# A nanobody against a CENP-V/GFA domain protein

The site on this CENP-V/GFA domain-containing protein from Sordariomycetidae posed two chemical problems. Its strands offered mostly hydrophobic side chains and some backbone available for hydrogen bonding. Beside them ran a proline-rich loop, with nonpolar rings and carbonyl acceptors but few hydrogen-bond donors. A binder had to complement both surfaces at once.

Target sequence: MPDATATATDAPSPAGLPVSCLCGHIRLTTPSRTPMGMAFCHCTACRKQSGSAFGASVYFPTDAVFGALPAETRERLAVFEHPTDSGGTMRCFFCPRCGVRIFNAAVLPDGRTLRPGVAFKAGVIDEGLDWQAEGWKHIWTKSAVVKLQEGWECFEKGAPPPPIPPKEEGQ

Starting nanobody (VHH): EVQLVESGGGLVQAGGSLRLSCAASGSINIFSVMGWYRQAPGKQRVVVASINFFGDTKYSNSVKGRFTISRDNAKNTVYLQMNSLKPEDTAVYYCWLKRSRRTSYWGQGTQVTVSS

Modelled complex:
Amino acid sequence: MPDATATATDAPSPAGLPVSCLCGHIRLTTPSRTPMGMAFCHCTACRKQSGSAFGASVYFPTDAVFGALPAETRERLAVFEHPTDSGGTMRCFFCPRCGVRIFNAAVLPDGRTLRPGVAFKAGVIDEGLDWQAEGWKHIWTKSAVVKLQEGWECFEKGAPPPPIPPKEEGQ
Amino acid sequence: EVQLVESGGGLVQAGGSLRLSCAASGSINIFSVMGWYRQAPGKQRVVVASINFFGDTKYSNSVKGRFTISRDNAKNTVYLQMNSLKPEDTAVYYCWLKRSRRTSYWGQGTQVTVSS
């Protein structure tokens, strides 16, 4: 139980973003204040996990997330695993008391290597996340159930493919 | 804003090797794509090789098997190892980074000259 009620109105900003589940059993801080990416994910698993048309994730480096995760917090998290379309395994970390998903980490098809980005569910970040930032992507849009909007940057799968030949630069 | 700093160009004899490096300023981005383009005299700038954050690559047909692109995500740096160089590889080589559909950055270019 966190008993250190905030007395820090003049304290420096925290090194990362505050995260909690609904019931307070899970509390942690992201490794930094700036995600390495932000996405609305339209895959079927994210739709089911969120009970929504799509999920929202912000990414942080895998080694930083697990290297900074206190042992007590890790022990409080439950894990649900399911296969991915790429042949790997998704490890879904959630609060066993209130059910809230905290973050997902993918295991590559070799069964051992973690993908180099951990997806925090954006809704568990209590403050400091810019929901209006330009950098939000829409991924797995091949499974989308809502109309894709003209201004969205969309990828059919989970990552940008290597580029098609560039548009011509003026000579 | 992102700045791209290229290095490693120069003059080399045919059959030789060079390694280009490009360091990107700013935060690591999981959706970024980086790569190398080149522009030979009197020609259009064309893709040579590209790589996304997860290591997926694409090469132009003219360099497959001779060039290798790689990426160090911790340093936000991309490399182009160029082996078995030919005079037709002579060009200005540009580092390129795309962060979004509308946001791309270009390096200043580094000259590669392959003498016969």

Numbering is sequential along each chain, with no antibody scheme, and all mutations are in the binder. Every structure, gain and loss described here was estimated by computation, and none was measured.

In the starting model, CDR1 lay against the target's strands, CDR2 mainly followed its loops, and CDR3 reached target K137 and E153. This design was the current lead at the outset.

## I30->V + F53->Y

Once I30->V + F53->Y was made, the predicted interaction was severely undermined. Binder I30 had paired its backbone with target M36 and rested against M36 and Y59, while binder F53 covered target M36 and P116. The mutant could not be placed reliably. Removing a methyl group or adding a hydroxyl may each have disturbed this nonpolar patch.

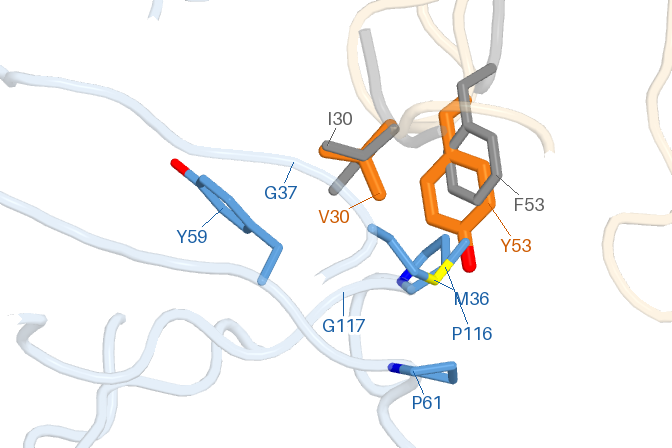
I30->V + F53->Y near target M36, Y59 and P116, with old side chains gray, new ones orange and target residues blue. In every panel, a dashed line is a polar contact in that particular model; the text counts only contacts that most of the models share.

## S27->D + S100->Y

S27->D + S100->Y tended to worsen modelled binding greatly. Binder S27 had made no lasting contact, and S100 only brushed target K137 and E153. Those sparse contacts did not explain why the mutant had no dependable binding position.

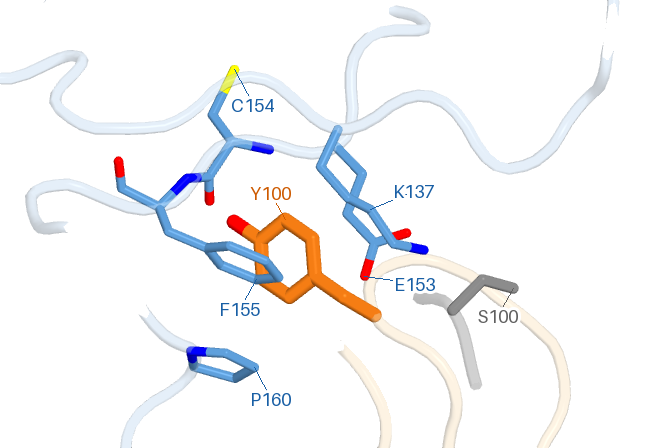
S100->Y near target K137, E153 and F155, with the mutant overlaid on the earlier design's pose.

## F31->W + F54->L

F31->W + F54->L gave what was likely a far poorer binder than the current lead. Binder F31 had nestled among target G37, A39, Y59, K137, I139 and P160, and F54 lay against target R115 and A159. No trustworthy complex emerged. Tryptophan may have been too large for the first site, or leucine a poor substitute for a flat ring at the second.

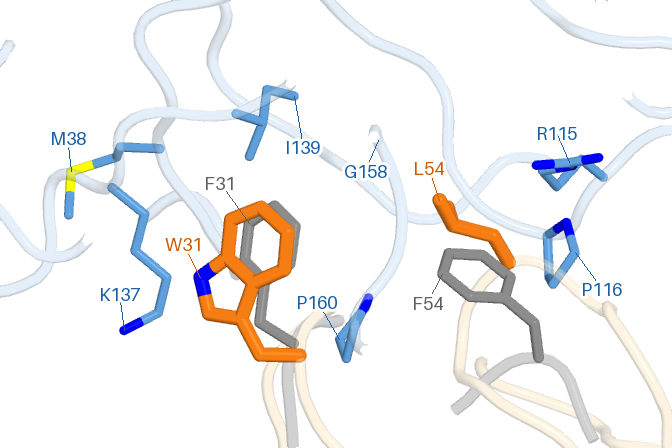
F31->W + F54->L near target R115, K137, I139 and P160.

## F31->I + T57->L

Given F31->I + T57->L, the mutant was expected to fall far short of the current lead, and its placement was uncertain. Binder T57 had only grazed target P162, so the well-surrounded F31 was the likelier source of trouble. Isoleucine kept the hydrophobicity but lacked the ring's reach and shape.

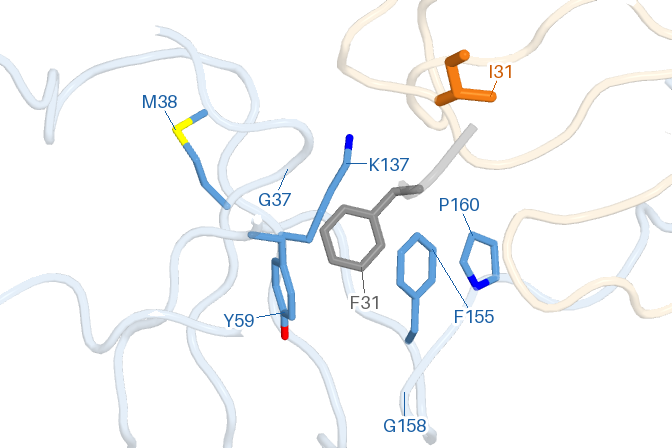
F31->I near target G37, Y59 and P160, with the mutant overlaid on the earlier design's pose.

## I30->W + T57->L

With I30->W + T57->L, binding was likely to be much poorer, and the model settled on no clear arrangement. A bulky indole might have crowded target M36 and Y59, disrupting the backbone pairing at binder position 30. The recurring leucine beside target P162 could not be ruled out.

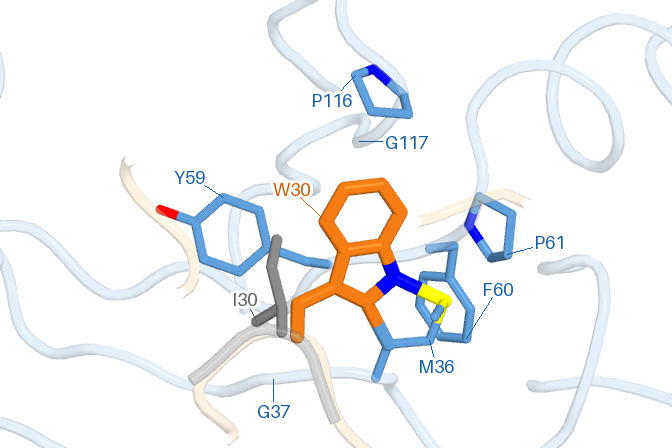
I30->W near target M36, G37 and Y59.

## I30->S + R99->L

Once I30->S + R99->L was made, the predicted interaction weakened sharply, leaving no reliable complex. Serine gave up the hydrocarbon that had met target M36 and Y59. Binder R99 had bonded to target K137 through its backbone, which leucine could in principle also do, making position 30 the stronger suspect.

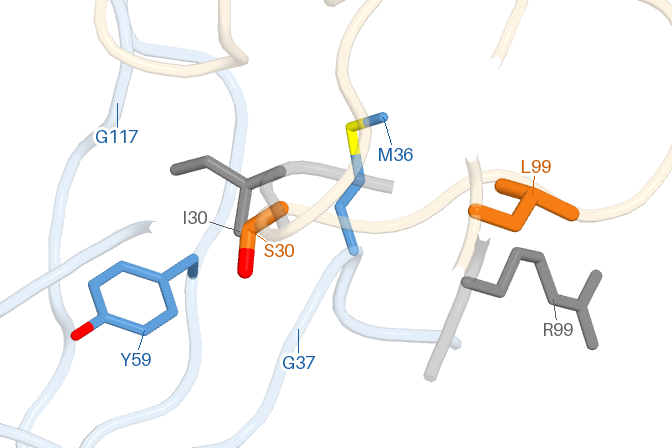
I30->S + R99->L, with target M36, G37 and Y59.

## I30->M + R101->D

I30->M + R101->D tended to reduce modelled binding drastically, with the binder's position unresolved. Methionine put a flexible chain against target M36 and Y59. Binder R101 had lain along target E153 and bonded to it through its own backbone, so aspartate may have introduced repulsion between two acids.

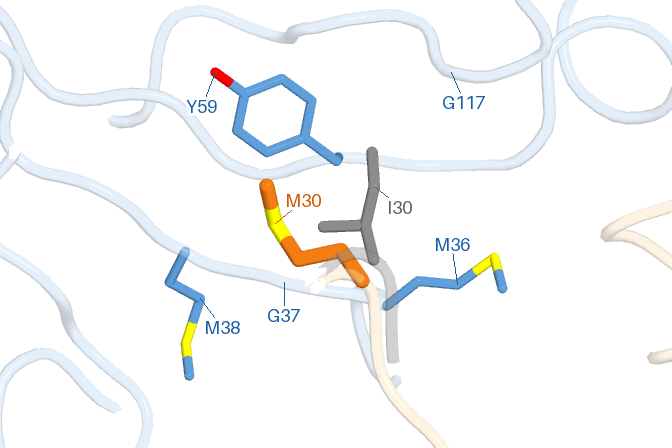
I30->M near target M36, G37 and Y59.

## I30->V + R101->G

I30->V + R101->G made for a likely much weaker binder, again without a credible docking geometry. Valine offered less surface to target M36 and Y59. Glycine removed the side chain beside target E153 and may have loosened the backbone bonded to it.

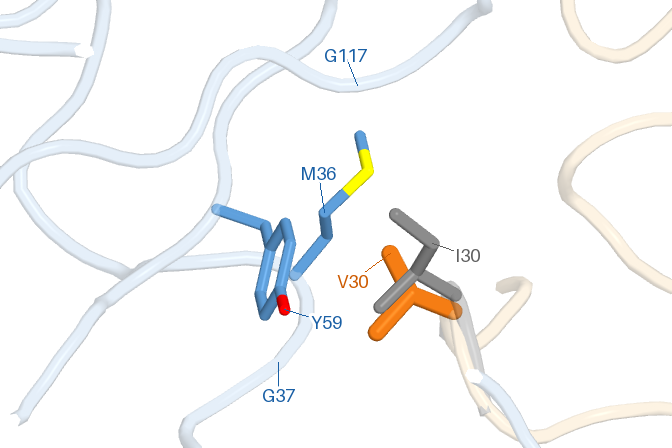
I30->V near target M36, G37 and Y59.

## F53->I + R101->G

Given F53->I + R101->G, the mutant was expected to trail the current lead by a wide margin and could not be positioned with certainty. It lacked both the ring spanning target M36 and P116 and the arginine along target E153. Either loss could have been responsible.

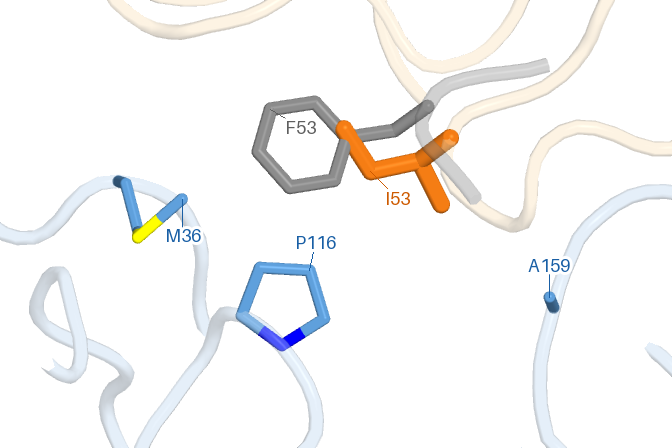
F53->I near target M36, P116 and A159, with the mutant overlaid on the earlier design's pose.

## T57->W + R99->V

With T57->W + R99->V, binding was likely to be better, and this mutant became the current lead. Binder W57 still only skimmed target P162, V99 kept the backbone hydrogen bond to target K137, and binder I28 gained contact with target M36. Valine may have steadied an extended backbone or relieved charge repulsion near the lysine. The local contacts changed too little to explain the gain, and neither mutation could be credited alone.

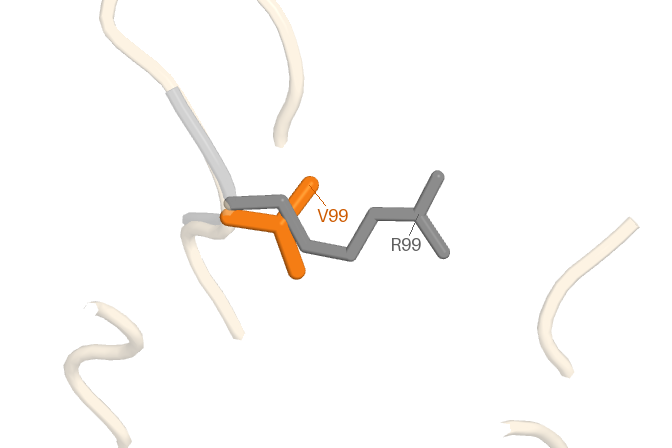
R99->V, with no target residue close enough to be drawn.

## F53->V + W96->L

Once F53->V + W96->L was made, the predicted interaction was undermined. Binder V53 still met target P116 but no longer reached M36, suggesting that the ring had been needed to bridge them. Binder position 96 had no consistent contact before or after in this comparison. A new contact between binder V33 and target P163 did not compensate.

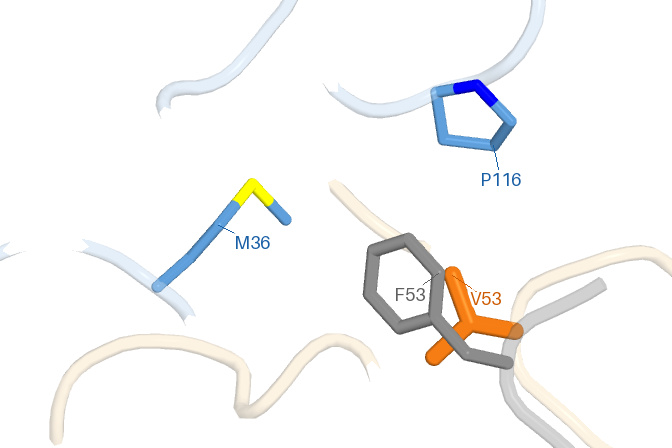
F53->V near target M36 and P116.

## F54->M + D56->Y

F54->M + D56->Y tended to worsen modelled binding. In the current lead, binder F54 covered target R115, P116 and A159, whereas methionine retained only R115. Binder Y56 met target P162 just as aspartate had. The lost coverage at position 54 was the more plausible cause.

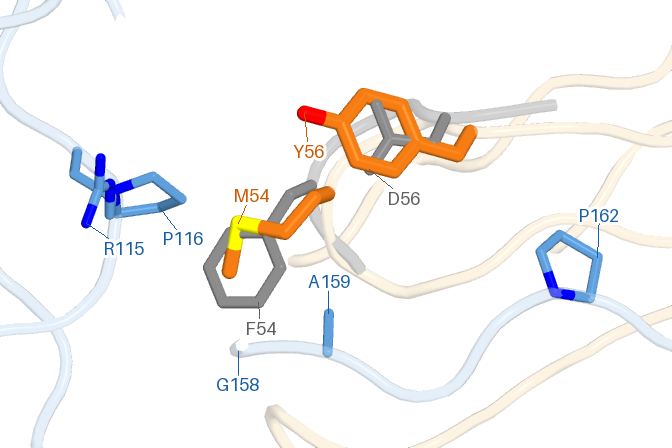
F54->M + D56->Y near target R115, P116, A159 and P162.

## N29->F + K58->N

N29->F + K58->N gave a likely better binder, which became the current lead with W57 and V99 retained. Binder position 29 stayed at the fringe of target M36. Binder K58 had hardly reached target P163, but N58 hydrogen-bonded to the backbone of P162 and P163 and rested against P165. Its short amide probably suited the proline carbonyls, although a contribution from F29 was not excluded.

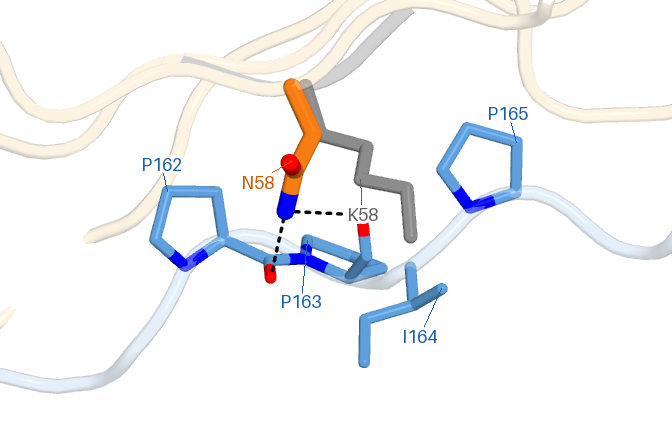
K58->N near target P162, P163 and P165.

## F29->M + I30->L

Given F29->M + I30->L, the mutant was expected to fall short of the current lead. Binder M29 remained marginal to target M36. L30 kept the backbone pairing with M36 and the contacts with M36 and Y59, and added target G37. The contacts therefore did not explain the decline, though isoleucine's branching may better support strand-like backbone.

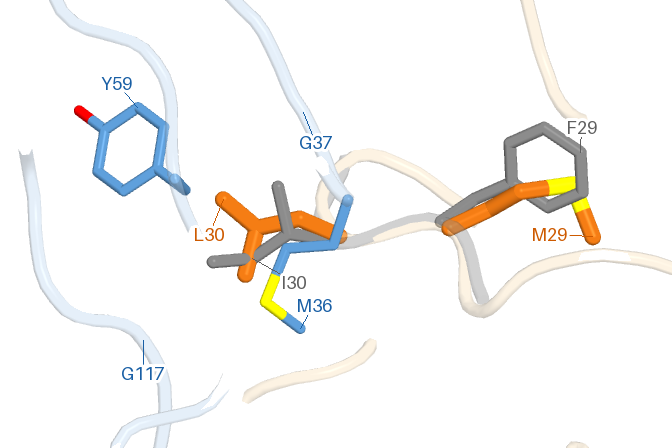
F29->M + I30->L near target M36, G37 and Y59.

## F31->L + N58->G

With F31->L + N58->G, binding was likely to be far poorer, and no convincing complex formed in the model. Leucine replaced the ring whose pocket now included target F155, while glycine removed the amide bonded to target P162 and P163. Two anchors were probably weakened together.

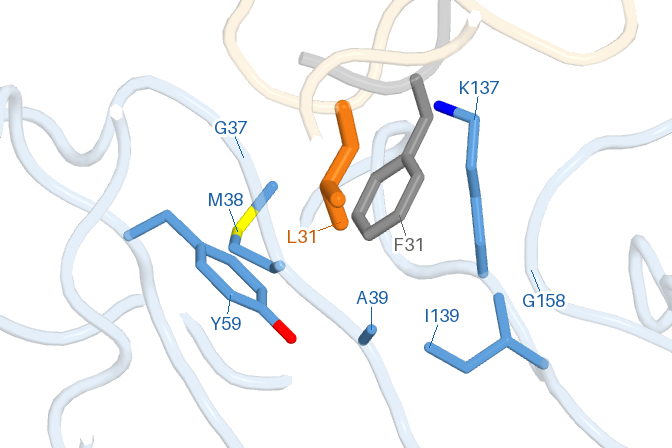
F31->L near target G37, A39, Y59 and I139.

## S32->R + F54->M

Once S32->R + F54->M was made, the predicted interaction deteriorated badly and the binder's placement became doubtful. Binder S32 had lightly touched target P160, where a long, charged arginine may not have fitted. Methionine again replaced the ring over target R115, P116 and A159. It had allowed a defined complex in an earlier mutant, which cast suspicion on R32.

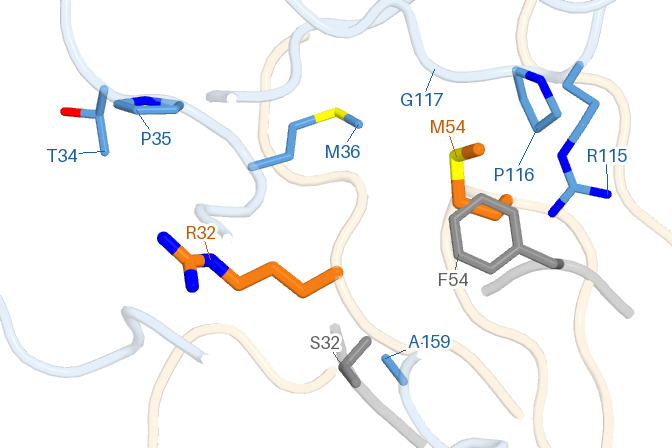
S32->R + F54->M near target M36, R115, P116 and A159.

## S100->V + R101->K

S100->V + R101->K tended to worsen modelled binding greatly. Binder V100, like serine, stayed peripheral to target K137 and E153. K101 still lay along target E153 but lost both the current lead's hydrogen bond to the backbone of target W152 and its own backbone bond to E153. Positive charge alone seemed insufficient, although valine might also have shifted the loop.

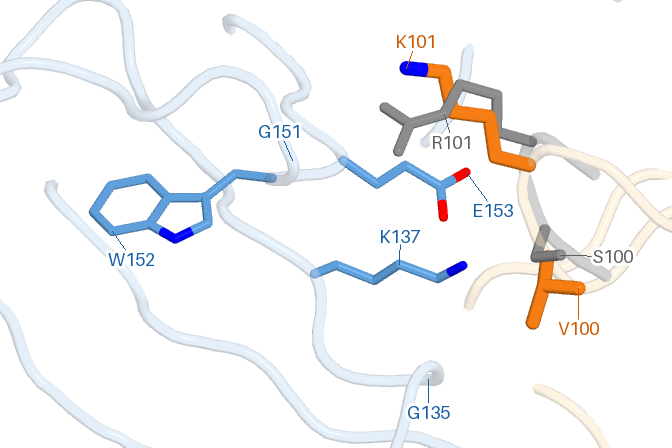
S100->V + R101->K near target K137, W152 and E153.

## What the predictions favored

The best design carried N29->F + T57->W + K58->N + R99->V. It was predicted to bind far better than the start, with a confidently modelled interface.

Final sequence: EVQLVESGGGLVQAGGSLRLSCAASGSIFIFSVMGWYRQAPGKQRVVVASINFFGDWNYSNSVKGRFTISRDNAKNTVYLQMNSLKPEDTAVYYCWLKVSRRTSYWGQGTQVTVSS

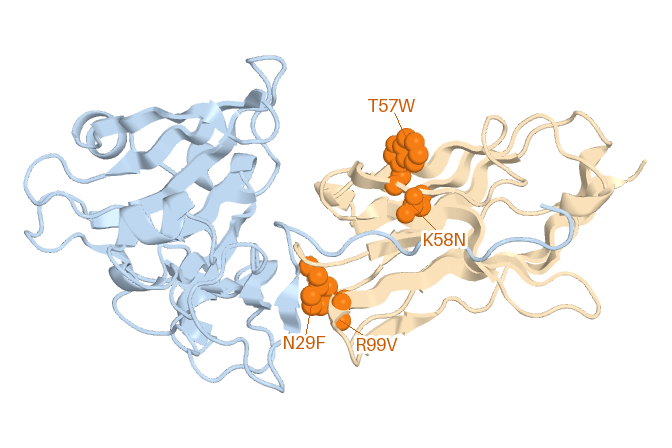
The whole final complex, with the target pale blue, the binder pale orange and side chains that differ from the start as orange spheres.

On the target's strands, the predictions favored binder I30 paired with target M36, and F31 in the pocket around target Y59, I139 and P160. They also favored phenyl rings at binder 53 and 54, spanning target M36, R115, P116 and A159.

Along the proline-rich loop, they favored short amides, with binder N52 and N58 bonding to target backbone, while binder V33, V47, S50, D56, S60 and W96 lay against the prolines. In CDR3, they favored valine at 99, bonded to target K137 through its backbone, and arginine at 101 beside target W152 and E153. Binder F29 and W57 accompanied the gains but had little direct contact.

Every mutant that altered binder 30, 31, 53, 54, 100 or 101 was predicted to bind worse, even with conservative substitutions. Because mutations always came in pairs, individual blame remained an inference. Within that limit, the predictions favored preserving those side chains, avoiding bulk or charge at binder 32, and offering hydrogen-bond donors to the target's proline carbonyls.